# Design review: a nanobody against a bacterial glyoxalase-family protein

The site on this target, a bacterial glyoxalase/bleomycin resistance protein/dioxygenase, posed a problem of mixed chemistry. Its central helix offered small side chains with little surface to bury, interspersed with charged ones that are costly to remove from water. A binder had to fit against the first kind while accommodating the second.

Target sequence: MKIEHFACQVADADAVASWYSQHLGFTVKRSGEAGYPMHFLLDQSGEVMIEFYTNPSIETPVYSAMNPLVFHIAFVCDDPETTTTRLCAAGAALVSGPDETAAGDKLAMLRDPWGLAIQLCQRATPML

Starting nanobody (VHH) sequence: EVQLVESGGGLVQPGGSLTLSCAASGFTFSDYVMAWYRQAPGKKRELVAGINDRGLTFYADSVKGRFTISRDNAKNSVYLQMNSLRAEDTAVYYCAALIYDESLGKWKLYWGQGTLVTVSS

Predicted structure:
């Protein structure tokens, strides 16, 4: 088994998809038909997608109220300091870091403009 | 040719205030993000505050409500107003500019030399 996608209910799937494509290098692989805001975003690996949708039958979580350790999306990052400054300039919020762990990893936790927790990871020894 | 020159550091008591300034040259100042970082002795450098080309500001939680970043595009300058200073704010403060380097094909942070802020009772 391998992961094909994760799915998130968001308040504005069009705006979310645009932000992730513009700032995190995602590519829109497929979108919903007219009148249904849904986008499959393919990451730079070409192997994993995030699905963002605005389903009117489902409540949208208050992501900013969720502890980042409950749920976050982590990205491989080659320069957490530059990337943190760039994403905050684009409307993200810094939660913590970038900090170096005892293992030599540099990690930063942010929230996207809708409050979804995202992590930047520069590992001393790459795990992928 | 990017040059960033910080000033306004010094010794201050807890609860005091300081204003840091950064004079910038060698790039189109109004087009780019300006930020303040700090580094305490023996610690890693951390983001403190920033301001983008459209005036959007962002702050580390540890300084939110106490520090204010601003820019003056006519003077090519960025400022950090620091109020209610604490011992943990003691650090060298660095001005930074986030600039797209076309020769590298990526964004890069450019740094000033830093200015020392000491908060001591």
């Amino acid at each position: 088994m391998k992961i094909e996608h994760f799915a998130c209910q968001v308040a504005d799937a069009d705006a979310v998809a645009s932000w992730y494509s513009q700032h995190l290098g995602f590519t829109v692989k497929r979108s919903g038909e007219a009148g249904y805001p849904m986008h499959f975003l393919l990451d730079q690996s070409g192997e994993v997608m995030i699905e963002f949708y605005t389903n009117p039958s489902i409540e949208t979580p208050v992501y900013s109220a969720m502890n980042p350790l409950v749920f976050h999306i982590a990205f491989v990052c080659d320069d957490p300091e530059t990337t943190t400054t760039r994403l905050c300039a684009a409307g993200a919020a810094l939660v913590s870091g970038p900090d170096e762990t005892a293992a030599g990893d540099k990690l930063a936790m942010l929230r996207d403009p809708w409050g979804l927790a995202i992590q930047l990871c520069q590992r001393a020894t790459p795990m992928l | 040719e990017v040059q960033l020159v910080e000033s306004g550091g010094g010794l201050v008591q807890p609860g005091g205030s300081l204003t840091l300034s950064c004079a910038a040259s060698g790039f189109t100042f109004s087009d780019y993000v300006m930020a303040w970082y700090r580094q305490a002795p023996g610690k890693k450098r951390e983001l403190v505050a920033g301001i983008n080309d459209r005036g959007l500001t962002f702050y580390a939680d540890s300084v939110k409500g106490r520090f204010t970043i601003s820019r003056d595009n006519a003077k090519n300058s960025v400022y950090l107003q620091m109020n209610s200073l604490r011992a943990e704010d003691t650090a060298v403060y660095y001005c930074a500019a986030l600039i797209y380097d076309e020769s590298l094909g990526k964004w890069k942070l450019y740094w000033g030399q830093g200015t020392l802020v000491t908060v001591s009772s």

All structures and binding effects described here were computed, not measured. Residues are numbered sequentially along each chain rather than by an antibody scheme.

In the starting model, binder V33, N52 and F58 gathered around target A89, while L98, W107 and L109 of the binder's CDR3 loop covered target E81, T82, T85 and R86. From the binder's framework, Y37 hydrogen-bonded to the helix and K44 formed a salt bridge with target E100. Each variant was made from, and compared with, the best design at that point, called the parent sequence.

## 1. F58N, L98I, W107D and L109I

The predicted outcome of these four changes for engagement of the target was an improvement, and the variant became the parent sequence. Binder W107 had simply rested against target R86. The much smaller D107 formed a salt bridge with that arginine, hydrogen-bonded to target T83 and touched target T82. Binder I98 added target T82 to its contacts, whereas N58 kept only target C88 and I109 only target T82.

The pose also shifted: binder V33 moved from target A89 to R86, binder L47 and Y100 reached target T85 and L24 respectively, and binder Y37 lost its hydrogen bond to the backbone of target E81. Charge pairing was a plausible source of the gain, but this variant could not separate the four changes.

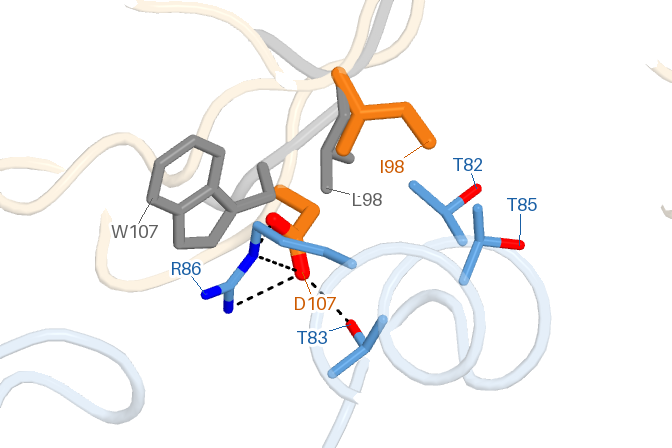
W107D and L98I beside target T82, T83, T85 and R86, with the old binder laid onto the new pose, old side chains in gray, new ones in orange and target residues in blue. Here and below, any dashes link polar atoms that lie close in one sampled model; only those that persist from model to model count as bonds in the text.

## 2. V33Y, G105R, K106Q and I109T

These changes yielded a binder predicted to grip the target far less firmly than the parent sequence, and they were dropped. The variant could not be placed reliably. K106Q removed the charge that had paired with target D78, and V33Y put a large ring where valine had met target R86, so either may have contributed.

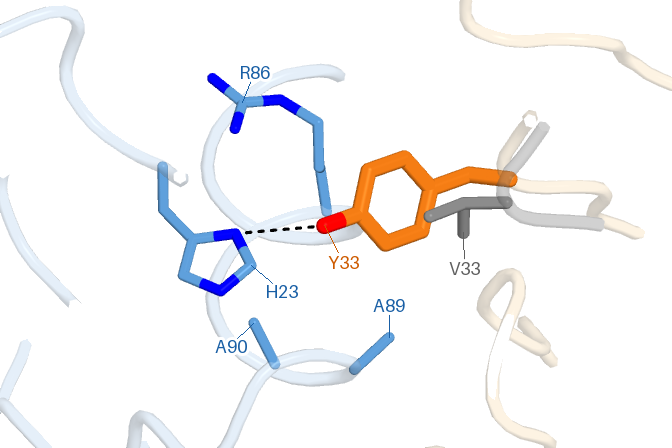
V33Y with target H23, R86, A89 and A90.

## 3. I98V, Y100F, G105F and I109Y

In the computational screen, this set was predicted to weaken binding greatly, and it was not kept. No dependable complex emerged. Binder I98 and I109 had both lain against target T82, and shortening one while enlarging the other may have spoiled that fit. Replacing binder G105 could also have restricted the loop's backbone.

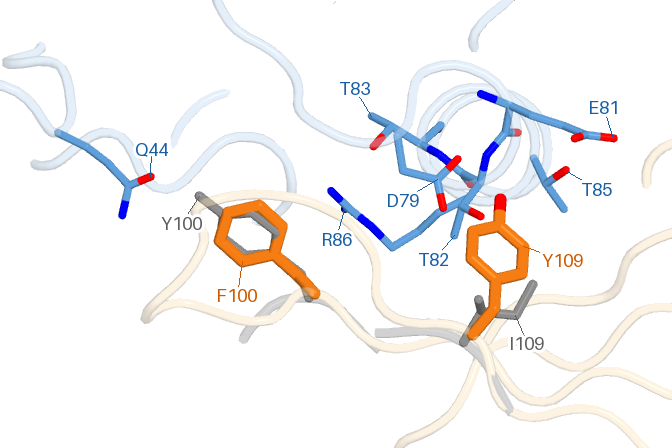
Y100F and I109Y laid onto the parent's pose, near target Q44, E81, T82 and R86.

## 4. L56K

The modelled outcome of L56K was a large loss of engagement, so leucine stayed. Binder L56 had only grazed target A89. The lysine settled against target A90, while binder V33 lost contact with target R86. These small differences did not explain so large a loss, though a positive charge may have been poorly accommodated beside the alanines.

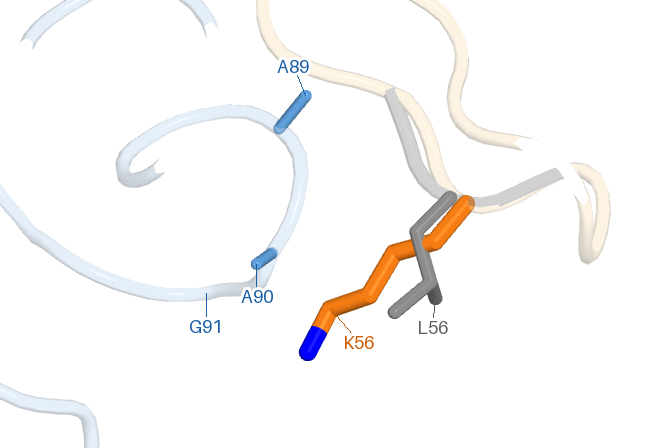
L56K with target A89, A90 and G91.

## 5. Y100F

Y100F gave a binder expected to grip about as firmly as the parent sequence, which was retained. Removing the hydroxyl cost the hydrogen bond to target Q44, but the ring stayed against target L24 and R86 and also lay against target G25 and Q44. The hydrogen bond therefore seemed dispensable while the ring remained.

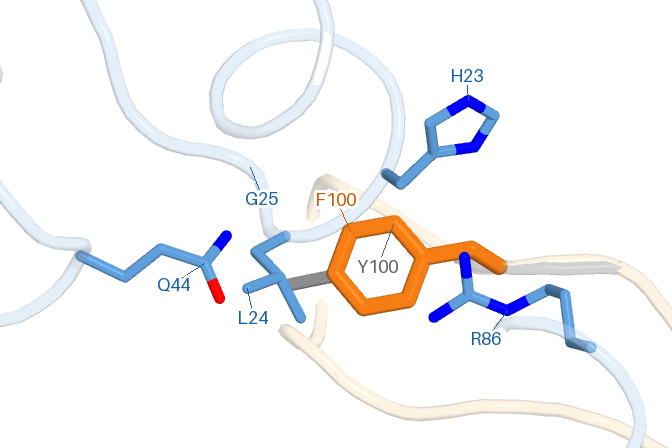
Y100F among target H23, L24, G25, Q44 and R86.

## 6. I109L

I109L was predicted to weaken binding and was set aside. Leucine kept the contact with target T82 and added target E81, but binder D107 no longer sat as closely against target T83. Moving the side chain's branch point may thus have disturbed a neighbor, at a cost the added contact did not repay.

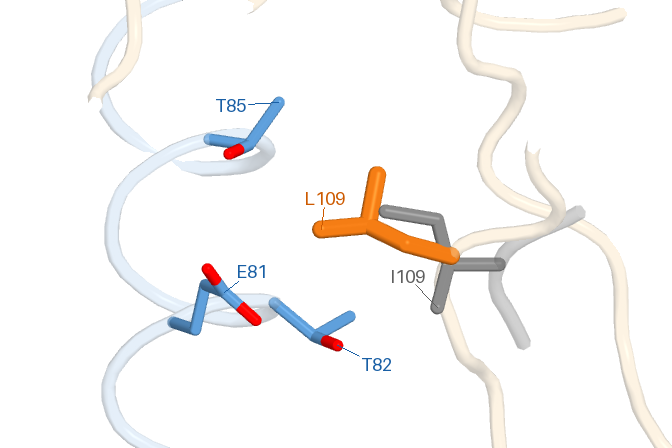
I109L beside target E81, T82 and T85, with the old binder laid onto the new pose.

## 7. V33L, N58F, Y100A and E102T

The computed outcome of this combination was a large loss, leaving the parent sequence in place. The model found no convincing arrangement of the two proteins. Y100A removed both the ring that had covered target L24 and R86 and the hydroxyl that had bonded to target Q44. That made it a reasonable suspect, although the other changes could not be excluded.

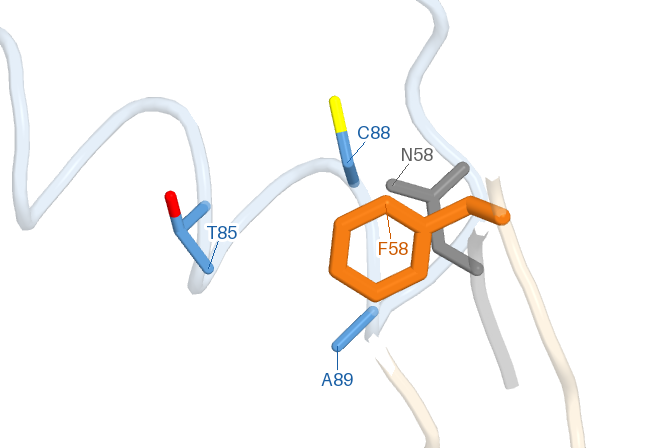
N58F with target T85, C88 and A89.

## 8. N58Y

N58Y yielded a binder predicted to hold the target more firmly, and it became the new parent sequence. Both asparagine and tyrosine contacted target C88, so no new partner accounted for the gain. A broad aromatic ring may have covered the fairly nonpolar cysteine better than a small polar amide had.

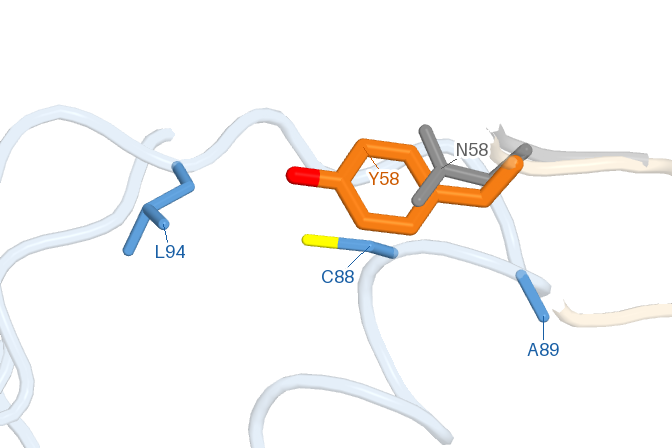
N58Y with target C88, A89 and L94.

## 9. D107W

Restoring the original tryptophan with D107W was predicted to weaken binding severely, and aspartate was kept. The change removed the carboxylate that had paired with target R86 and hydrogen-bonded to target T83, and the binder no longer had a well-defined position. As a single change, it showed that this parent sequence strongly preferred aspartate to tryptophan, probably for its charge, its size or both.

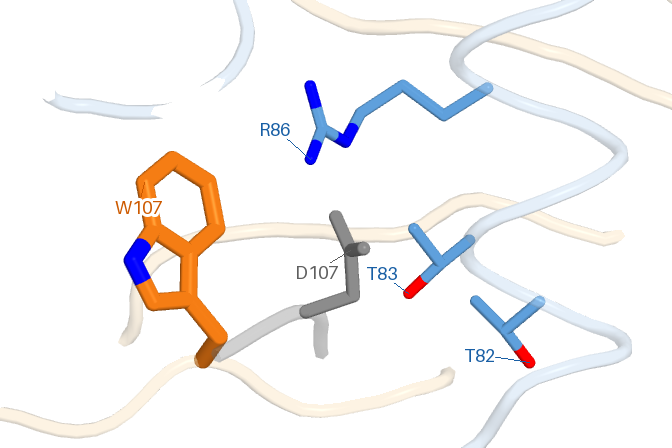
D107W laid onto the parent's pose, beside target T82, T83 and R86.

## 10. L56H

The predicted outcome of L56H was essentially no change, and it was not adopted. Histidine, like leucine, only brushed target A89. Because histidine is polar but mostly uncharged at neutral pH, the result suggested that lysine's earlier penalty came from its charge or reach.

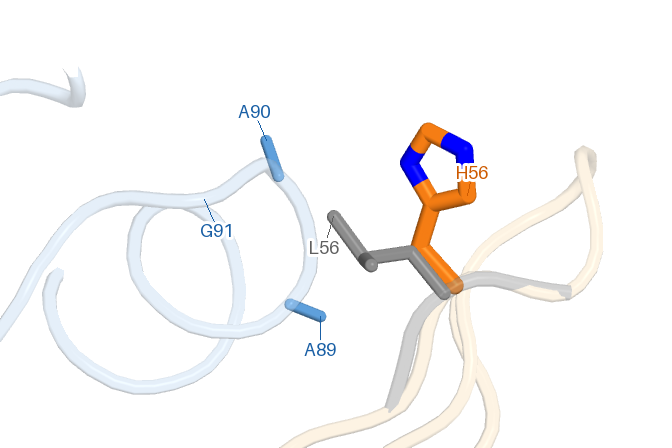
L56H with target A89, A90 and G91.

## 11. Y58F, Y100Q, G105N and D107S

Together these changes produced a binder with a far weaker modelled grip, and none was carried forward. Its placement on the target was uncertain. Serine at binder position 107 could still form hydrogen bonds but not a salt bridge with target R86, and Y100Q removed the ring from that same arginine. The variant may have lost both holds at once.

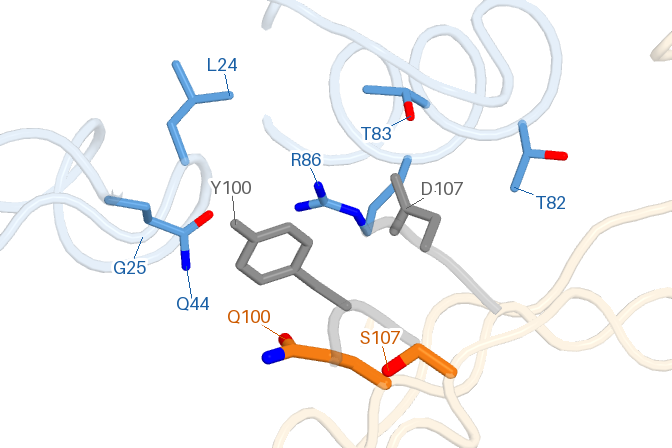
Y100Q and D107S laid onto the parent's pose, with target L24, G25, Q44, T82, T83 and R86.

## 12. G50S, I51V, Y100F and D107R

The screen predicted that this set would weaken binding sharply, so the parent sequence stood. No trustworthy structure was obtained. Binder G50 had been only marginally in touch with target A89, I51 had no consistent partner, and Y100F alone had been neutral in an earlier parent. D107R, which set a positive charge opposite target R86, was the likeliest cause but was not isolated.

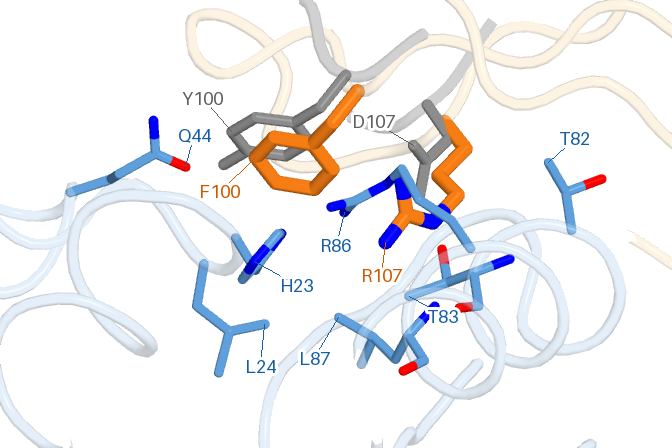
D107R and Y100F laid onto the parent's pose, near target L24, Q44, T82, T83 and R86.

## 13. I109N

For computed engagement, I109N amounted to no appreciable change, and isoleucine stayed. Asparagine remained against target T82 and added a hydrogen bond to it. Binder Y37 gained packing with target T85, and binder K44 gained a hydrogen bond to the backbone of target P98 and a salt bridge with target D99. However, binder Y100 left target L24, and the backbone of binder E102 lost its bond to target Q44. The gains and losses apparently offset each other.

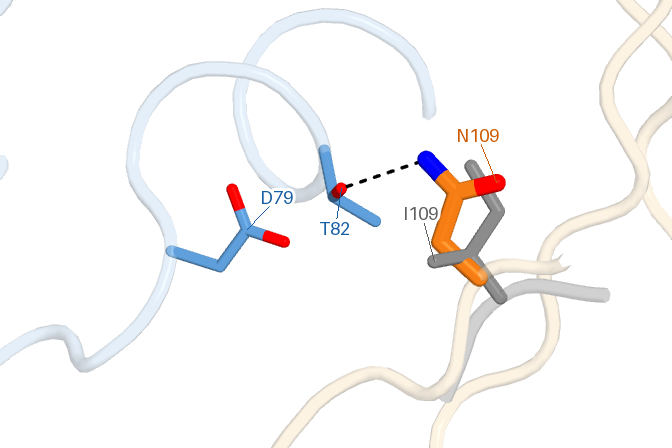
I109N with target D79 and T82.

## 14. R54V

R54V yielded a binder predicted to grip about as firmly as the parent sequence, and it was not taken up. Arginine had made only glancing contact with target Q22, and valine had no persistent partner. This CDR2 position seemed to contribute little to the interface.

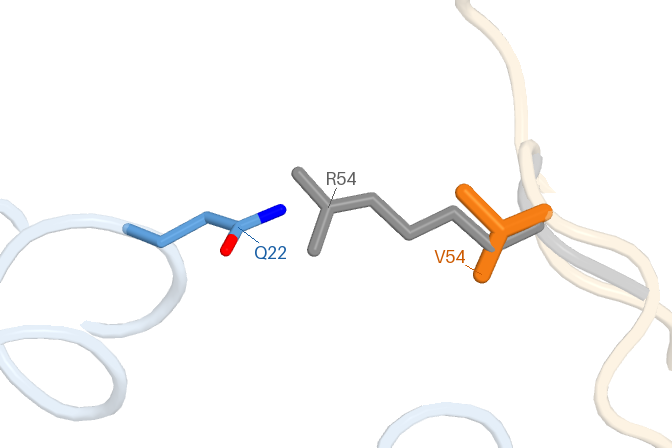
R54V with target Q22.

## 15. D107Y

D107Y was predicted to weaken binding greatly and was rejected. As with tryptophan, the complex could not be modelled reliably. Tyrosine's hydroxyl can form hydrogen bonds, but on a bulky, neutral ring it was apparently no substitute for a compact carboxylate between target T83 and R86.

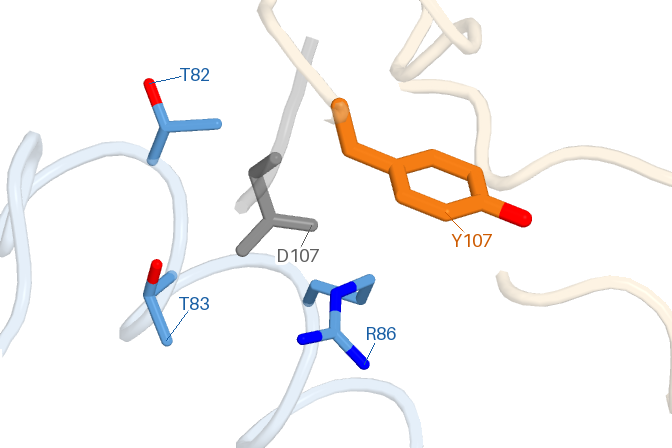
D107Y laid onto the parent's pose, beside target T82, T83 and R86.

## 16. I51L, N52T, Y58L and D107P

The modelled result of these changes was a large loss of engagement, and the parent sequence was unchanged. The variant had no settled position on the target. Proline removed the charge facing target R86 and constrained the CDR3 backbone. Meanwhile, N52T altered the side chain that had bonded to the backbone of target A89, and Y58L removed the ring from target C88. Any of these could have mattered.

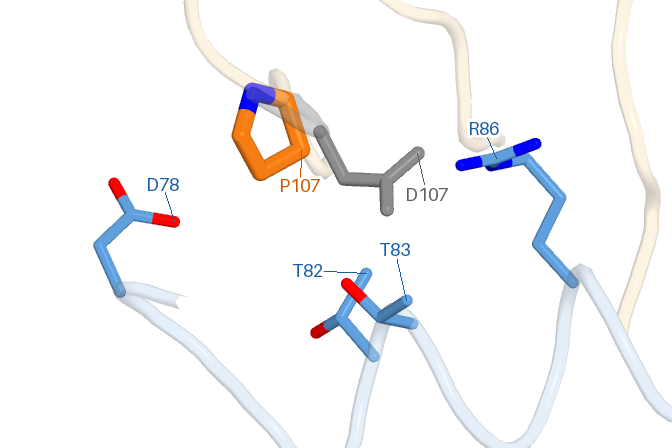
D107P laid onto the parent's pose, with target D78, T82, T83 and R86.

## 17. I98Y

I98Y gave a binder expected to grip far less firmly, so isoleucine was retained. Binder I98 had nestled against target T82, T85 and R86, at the center of the helix face, whereas the tyrosine variant gave no credible complex. The simplest inference was that the ring did not fit this space.

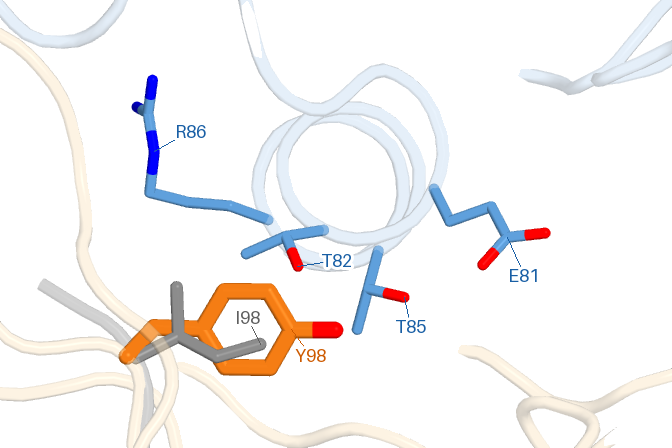
I98Y laid onto the parent's pose, with target E81, T82, T85 and R86.

## 18. N52Y, L56D, Y58F and D107E

In the screen, this combination was predicted to weaken binding severely, and it was discarded. Its bound arrangement remained unresolved. Glutamate preserved the charge at binder position 107, but its extra length may have misaligned it with target T83 and R86. Since N52Y and L56D also brought bulk and charge near target A89, the variant did not establish whether glutamate alone would be tolerated.

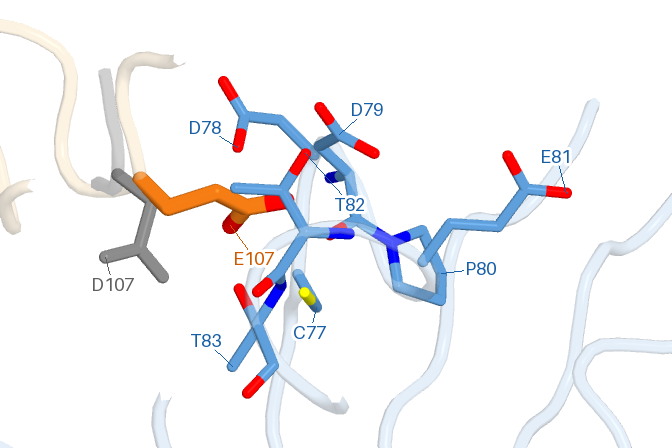
D107E laid onto the parent's pose, with target C77 through T83.

## The resulting design and what the target favors

The best design overall was variant 8, which carried F58Y, L98I, W107D and L109I relative to the start. It was predicted to bind far better than the starting nanobody, and its interface was modelled with confidence.

Final sequence: EVQLVESGGGLVQPGGSLTLSCAASGFTFSDYVMAWYRQAPGKKRELVAGINDRGLTYYADSVKGRFTISRDNAKNSVYLQMNSLRAEDTAVYYCAAIIYDESLGKDKIYWGQGTLVTVSS

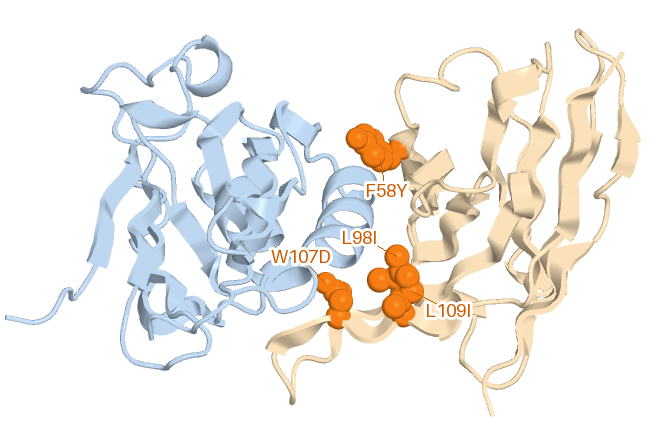
The whole final complex, with the target in pale blue, the binder in pale orange and side chains that differ from the start as orange spheres.

The predictions favored a CDR3 fitted closely around target T82, T83 and R86. The clearest preference was for aspartate at binder position 107, pairing with the arginine and hydrogen-bonding to target T83. Beside it, binder position 98 favored compact, aliphatic isoleucine over tyrosine. Binder position 109 accepted isoleucine or asparagine but did less well with leucine, and position 100 accepted either tyrosine or phenylalanine against target L24 and R86.

Farther along the helix, tyrosine was favored over asparagine at binder position 58, against target C88. Supporting contacts joined binder Y37 and L47 to target T85, binder N52 to the backbone of target A89, the backbone of binder E102 to target Q44, and binder K106 to target D78, although none was tested alone. At the rim, binder position 54 tolerated valine and position 56 tolerated histidine.

The predictions argued against large aromatics at binder positions 98 and 107 and against lysine at 56. They favored keeping the short acid and the compact hydrophobic side chain at the center of the interface, with the aromatic rings on its flanks.